# Side-chain requirements of a minibinder against mRNA interferase

Target, mRNA interferase: MSVRRGDIYWVAFDPVKGSEQGGLRPAVVVQNDVGNRYSPTTIVAAITRTLPPRPYPFTVIVSPEESGLPEVSLINCGQLATIQQAGPASRLRPPRGEDRVRPIGRVSDERMRDVNDALRFSLELS

Starting 63-residue minibinder: GVEILDEKESERQSGNIRVRLRVRRERERDREYLATVITLTPLDENGNPQEPSVYRLRRRLPQ

Co-folded model of the target and the binder:
Amino acid sequence: MSVRRGDIYWVAFDPVKGSEQGGLRPAVVVQNDVGNRYSPTTIVAAITRTLPPRPYPFTVIVSPEESGLPEVSLINCGQLATIQQAGPASRLRPPRGEDRVRPIGRVSDERMRDVNDALRFSLELS
Amino acid sequence: GVEILDEKESERQSGNIRVRLRVRRERERDREYLATVITLTPLDENGNPQEPSVYRLRRRLPQ
């Protein structure tokens, strides 16, 4: 079973020794679905509810209605991670109180177009 | 023009930033849209508002 571009998961960004829940943040899958289907890894962009006064062009602001998250959040396309989709090395985590990894939200197609622009900016692509 | 069918607002604070969310369900030319306005208002050390950033998001709703 593979993740899909636009799905949001809990991801352990900084799992400290002895704590597998450390550094837990929501993150959106930004790898294309060909890679998601055929690679053991995917690429995610971190999400935060901490907002700066003037968000940078490599970030995307999302509403709860367009993400499924409870609060206005910022997708940070400057904070990318390559992670295993499954297995003991995977940094995907189940939602609190659950025992299976599953998406906790999904970014709307409209906002994923903004994510495309933010990725292009972050990576200096045309 | 635009007919407003439903509207909800909420507000929270993120550090020194007041975050206001307004969600409208709108009808324009027989199509429905979800129109969201997000306003980020920095507050100075006295709690006074500074120049806001405004983000307008619009999504066509399925029929």

The target site comprises a proline-rich loop (L51 to P55), the nonpolar I61 and V72, an acidic stretch around E65 and E66, and the charged E71, E110 and R111. Four binder strands lie across it. All structures and binding effects described here come from computation rather than experiment.

Each round mutates the template, the best design so far, and mutations carry forward only when a variant replaces it. Below, residues belong to the binder unless assigned to the target.

## 1. I17F+V23L

The binder with I17F+V23L is predicted to bind far less avidly than the starting template. I17 rests on target P53 and V23 on target E65, whereas the variant has no reliable pose. Either enlarged side chain may crowd the interface.

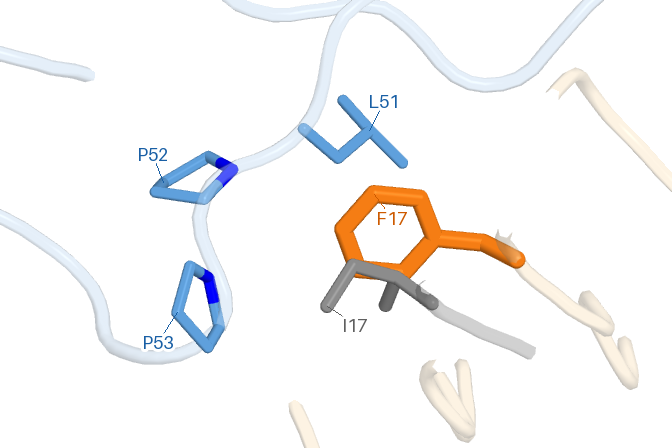
I17F beside target L51, P52 and P53, with the old side chain gray, the new one orange and target residues blue. Each close-up shows one of several predicted models, with close polar atoms joined by dashes; the description keeps to bonds found in a majority of the models.

## 2. R12H+T36E

Due to R12H+T36E, the modelled interaction is reinforced, and this variant becomes the template. H12 gives up the arginine's salt bridge to target E71 and hydrogen bond to the target V72 backbone. However, where T36 only grazes target S63, the longer E36 hydrogen-bonds to it and lies against target E65. These gains plausibly outweigh both the losses and the like charge of nearby target E66, although neither mutation is tested alone.

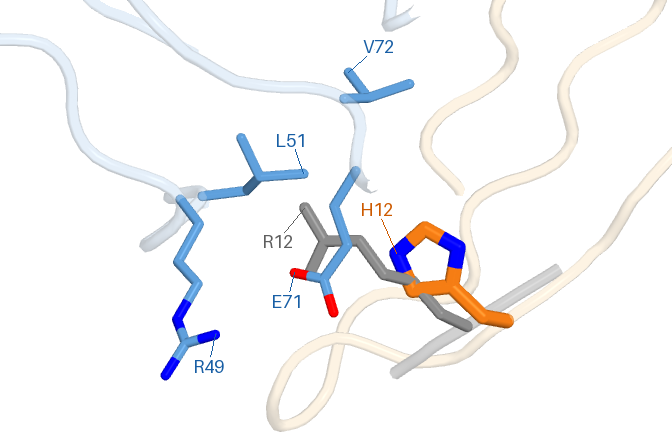
R12H among target R49, L51, E71 and V72.

## 3. R59I+R60H

Against the template, the R59I+R60H variant loses heavily on predicted affinity. R59 forms a salt bridge with target E66 and contacts target S108 and E110, while R60 only brushes the latter. The variant cannot be placed with confidence, perhaps because isoleucine lacks the reach and charge that suit this acidic surface.

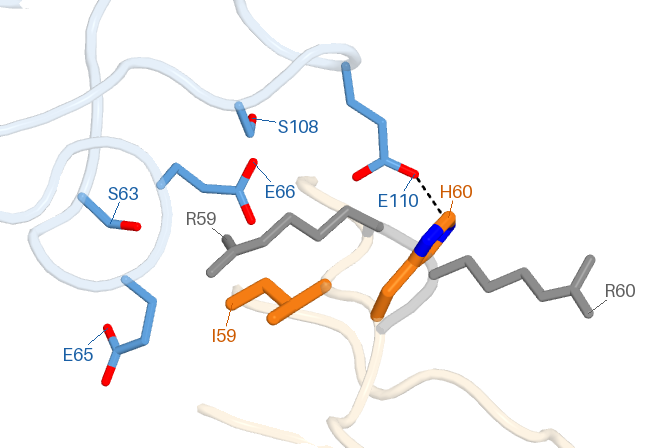
R59I+R60H near target E66, S108 and E110.

## 4. S53Y

For S53Y, predicted affinity is severely compromised. S53 lightly touches target P53 and R54, but tyrosine finds no lasting partner. Contacts also rearrange elsewhere: V19 leaves target V72, and L21 trades target P64 for target L51 and V72. The ring may be too bulky to sit beside the target loop.

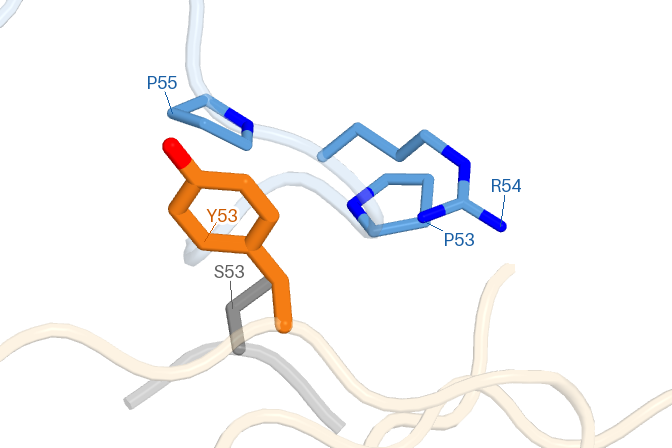
S53Y beside target P53, R54 and P55.

## 5. P42N+R58M

The binder with P42N+R58M is expected to bind much less avidly than the template. P42 sits against target P53, R58 scarcely reaches target E110 and R111, and the variant yields no dependable pose. Losing the nonpolar contact between prolines is a possible cause, though R58M may contribute.

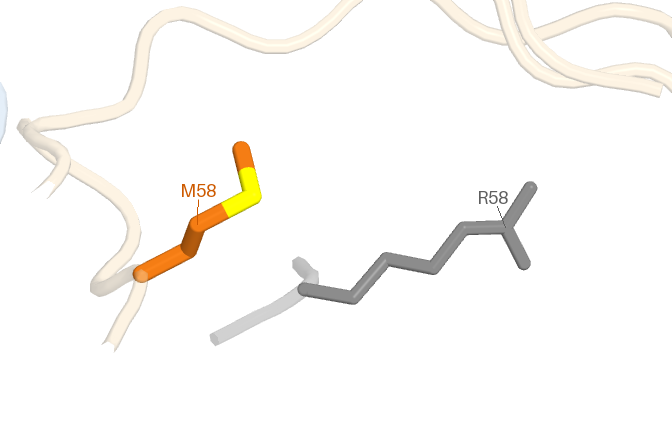
R58M, with the variant superimposed on the template's pose.

## 6. I38F+R58N

With I38F+R58N, the computed interaction is badly undermined. I38 nestles against target I61 and V72, whereas R58 is peripheral. No convincing pose remains. Phenylalanine may overfill the hydrophobic center, but this variant, like the previous one, also removes the charge of R58.

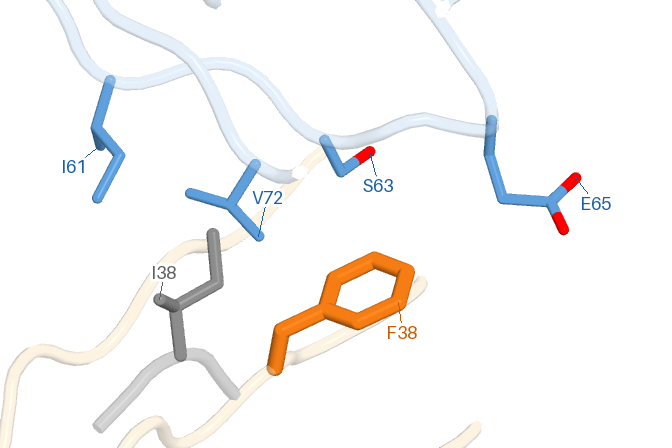
I38F, overlaid on the template's pose, with target I61, S63, E65 and V72.

## 7. E36W+L57V

The E36W+L57V variant falls far behind the template on predicted affinity. E36 hydrogen-bonds to target S63 and L57 leans on target R111, but their replacements cannot be located reliably. A bulky indole seems a poor substitute for a carboxylate that accepts a hydrogen bond, although both mutations may matter.

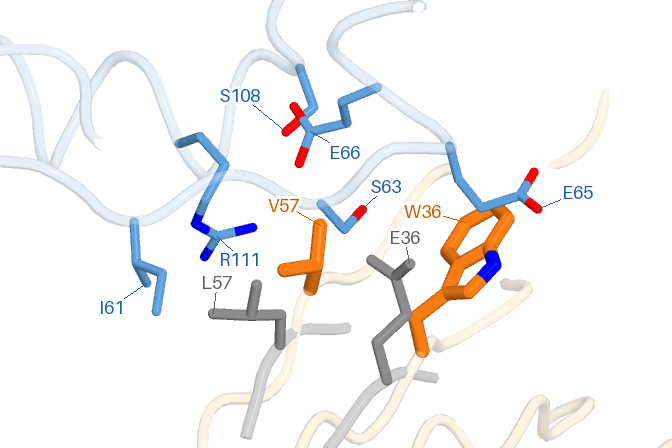
E36W+L57V, overlaid on the template's pose, near target I61, S63, E65 and R111.

## 8. R59M

Predicted affinity for R59M is sharply reduced. The salt bridge from R59 to target E66 becomes impossible, and no trustworthy pose emerges. Methionine is long and flexible but neutral, so the result suggests that arginine's charged, hydrogen-bonding tip is what this position needs.

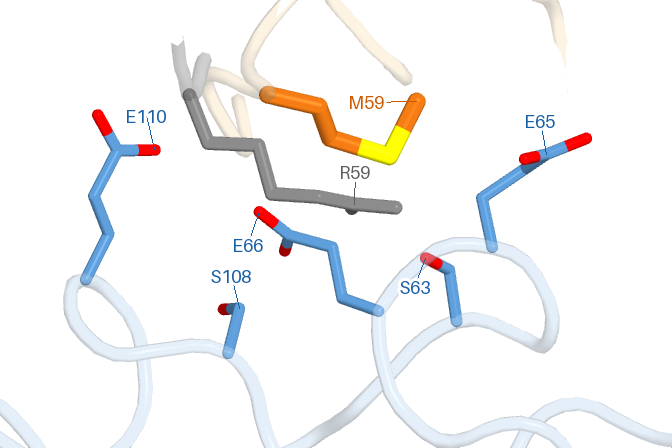
R59M near target E65, E66, S108 and E110.

## 9. L57V

The binder with L57V is predicted to bind less avidly than the template. Both side chains contact target R111, though the shorter valine may cover its aliphatic stem less well. The loss is milder than in round 7, which implicates E36W in that larger decline.

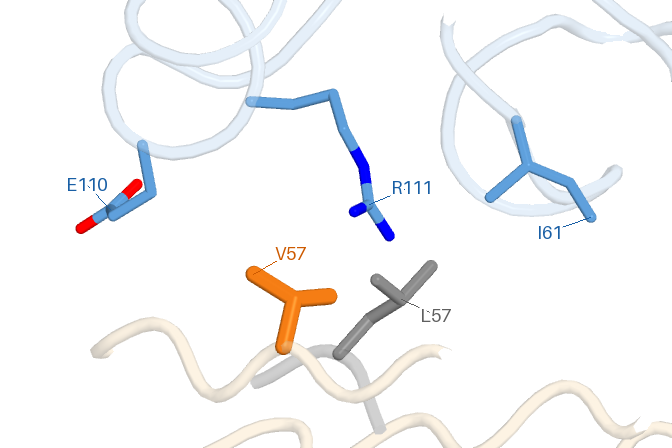
L57V beside target I61, E110 and R111.

## 10. H12Y

Due to H12Y, the modelled interaction is strengthened, and the variant becomes the template. H12 only skims target E71 and V72, whereas Y12 lies against the former and hydrogen-bonds to the latter's backbone. Tyrosine's longer reach and terminal hydroxyl probably explain the gain, even though S14 loses its bond to the target R49 backbone and I17 leaves target P53.

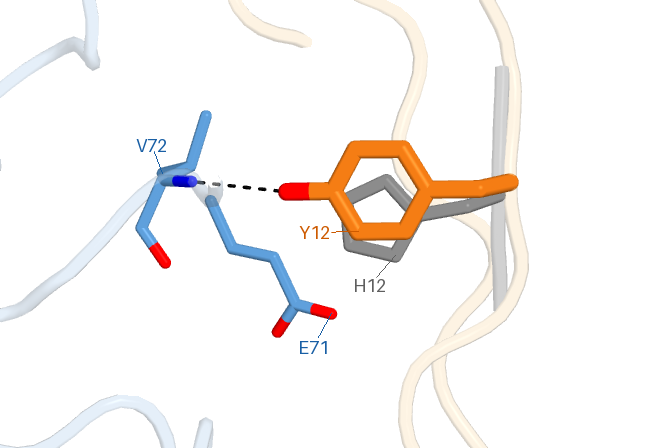
H12Y beside target E71 and V72.

## 11. V23Y

Against the template, the V23Y variant loses substantially on computed affinity. Tyrosine retains valine's contact with target E65, but Y12, I17 and L21 lose their packing against target E71, L51 and P64, respectively. Accommodating the ring appears to unsettle the wider sheet.

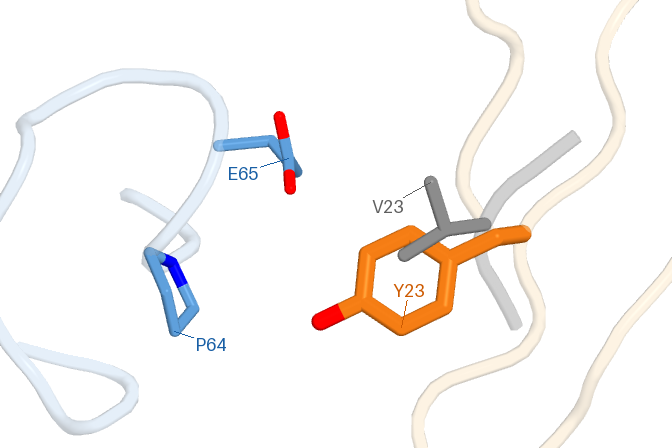
V23Y beside target P64 and E65.

## 12. Y55L

For Y55L, expected affinity is greatly compromised. Y55 spans target P55 and I61, while leucine reaches only the isoleucine. The binder shifts, forming a salt bridge from R59 to target E65 but losing contacts such as that of V19 with target V72. The broad aromatic ring may help hold the binder in position.

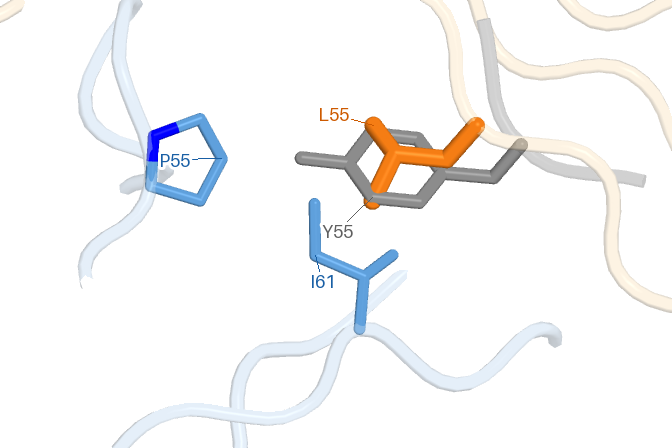
Y55L beside target P55 and I61.

## 13. Y12Q+T39I

The binder with Y12Q+T39I is predicted to bind far less avidly than the template. Y12 engages target E71 and V72, T39 has no stable partner on the target, and the variant's placement is uncertain. Removing the ring may be costly, but an indirect effect of T39I cannot be excluded.

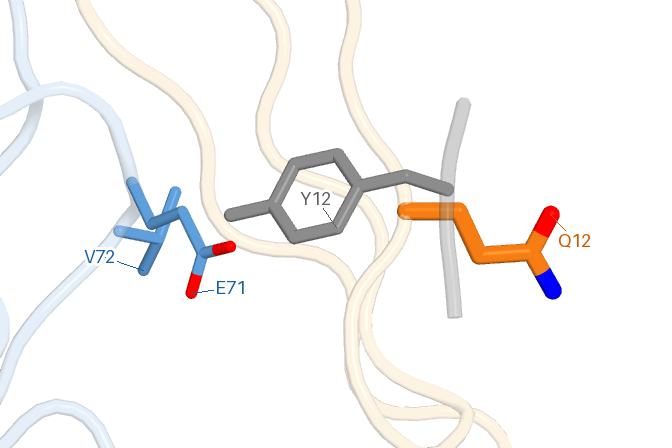
Y12Q, overlaid on the template's pose, with target E71 and V72.

## 14. L34H+E51Y

With L34H+E51Y, the predicted interaction is seriously weakened. L34 rests against target E65, and the loop residue E51 hardly meets target R54. The variant has no well-defined pose. Histidine may pack less well than leucine, or E51 may supply a useful long-range attraction.

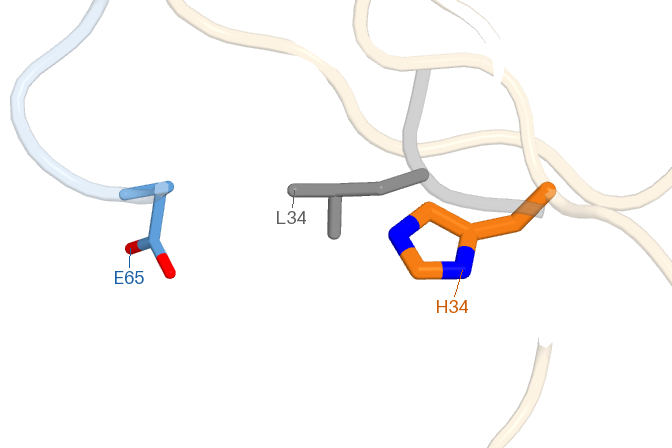
L34H, overlaid on the template's pose, with target E65.

## 15. L40Y

Against the template, the L40Y variant loses on predicted affinity. Y40 keeps leucine's contacts with target P55 and I61, adds target L51 and hydrogen-bonds to the target P52 backbone. Meanwhile, L57 parts from target I61, and the R60 backbone loses its bond to target E110. The local gains seem to come at the expense of the fourth strand.

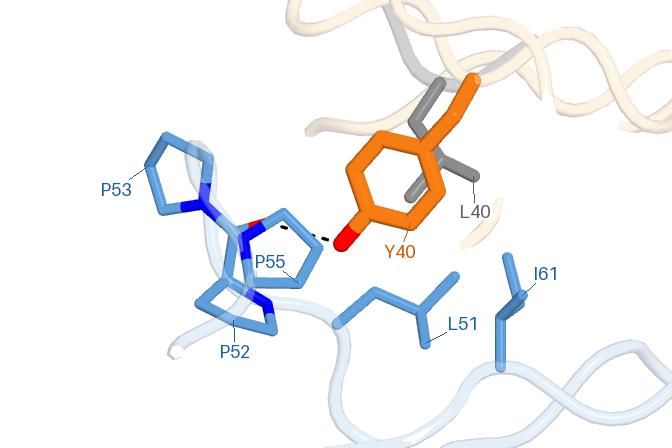
L40Y among target L51, P52, P55 and I61.

## 16. Y12R+E36N

Computed affinity for Y12R+E36N is compromised. R12 keeps the bond to the target V72 backbone, restores the salt bridge to target E71 and bonds to the backbone of target R49, whose positive charge lies close by. N36 still bonds to target S63 but no longer lies against target E65. Repulsion or lost packing may outweigh the gains, and the two mutations' effects cannot be separated.

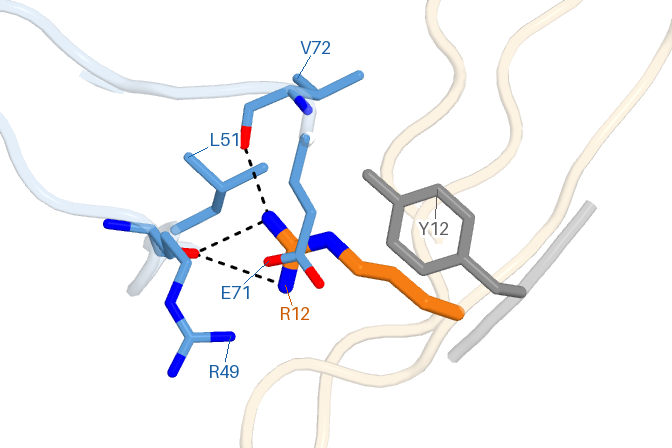
Y12R among target R49, L51, E71 and V72.

## 17. Y12E+E45A

The binder with Y12E+E45A is expected to bind much less avidly than the template. E12 keeps none of tyrosine's contacts with target E71 and V72, while position 45 has no persistent target contact before or after. Repulsion between E12 and target E71 is a plausible, unproven explanation.

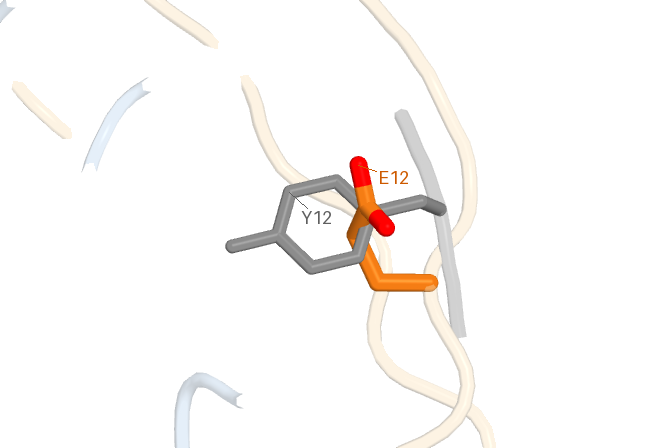
Y12E, with the template superimposed on the variant's pose.

## 18. E36A

Due to E36A, the modelled interaction is severely undermined. Alanine cannot reproduce glutamate's hydrogen bond to target S63 and offers little surface to target E65, and no reliable pose is found. This single mutation suggests that position 36 needs a polar side chain with sufficient reach.

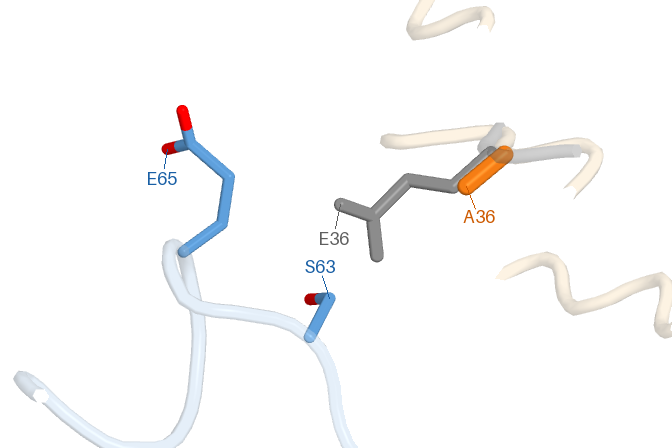
E36A, overlaid on the template's pose, with target S63 and E65.

## 19. Y12Q+S14Q

Against the template, the Y12Q+S14Q variant wins on predicted affinity and replaces it. Q12 surrenders tyrosine's contacts and merely grazes target P70 and E71. Where S14 makes only glancing contact, Q14 hydrogen-bonds to the backbones of target R49 and V72 and fits against target L51 and E71. S53 also gains a bond to target R54. The long amide at position 14 appears to take over tyrosine's role, which would fit the contrast with round 13, although S14Q is never tested alone.

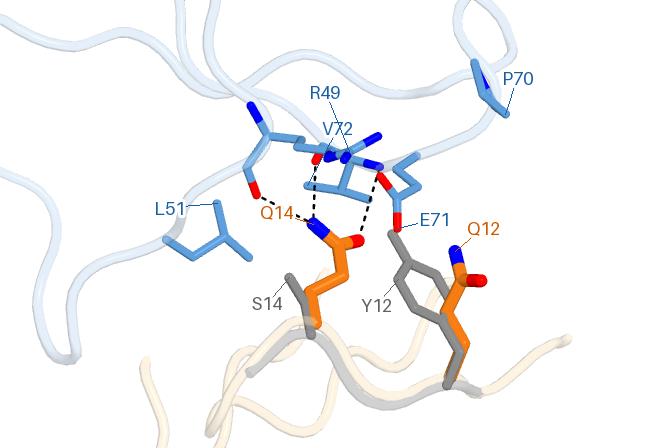
Y12Q+S14Q among target R49, L51, P70, E71 and V72.

## The final design

The best design is that of round 19, which differs from the start by R12Q+S14Q+T36E. It is predicted to bind far better than the start, with a confidently modelled interface.

Final sequence: GVEILDEKESEQQQGNIRVRLRVRRERERDREYLAEVITLTPLDENGNPQEPSVYRLRRRLPQ

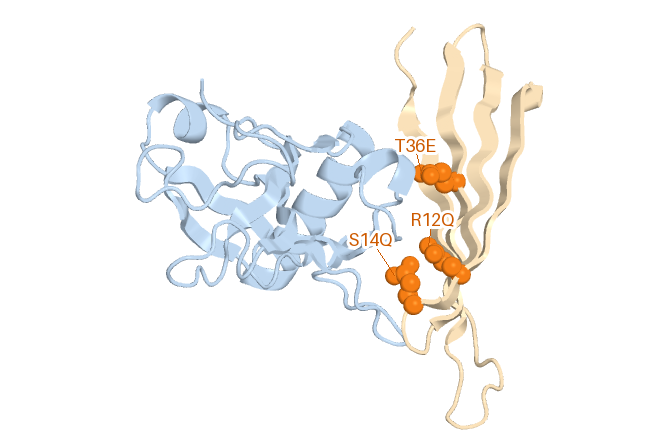
The final complex, with the target pale blue, the binder pale orange and the R12Q+S14Q+T36E side chains as orange spheres.

The predictions favor a nonpolar center: aliphatic I17, V19, I38, L40 and L57, together with aromatic Y55, cover target L51, P55, I61 and V72. Around it, P42 meets target P53, and L21, V23 and L34 lie over target P64 and E65.

At the rim they favor long polar side chains: glutamine at 14 for the target's exposed loop backbone, glutamate at 36 for target S63, and arginine at 59 for the acidic surface around target E66. Position 53 is better served by a small serine than by tyrosine.

They disfavor tyrosine at 23 or 40, even where it adds contacts, smaller side chains at 55 or 57, and removal of the polar groups at 36 or 59. Phenylalanine at 17 or 38 and glutamate at 12 also appear best avoided, though that evidence comes only from paired mutations.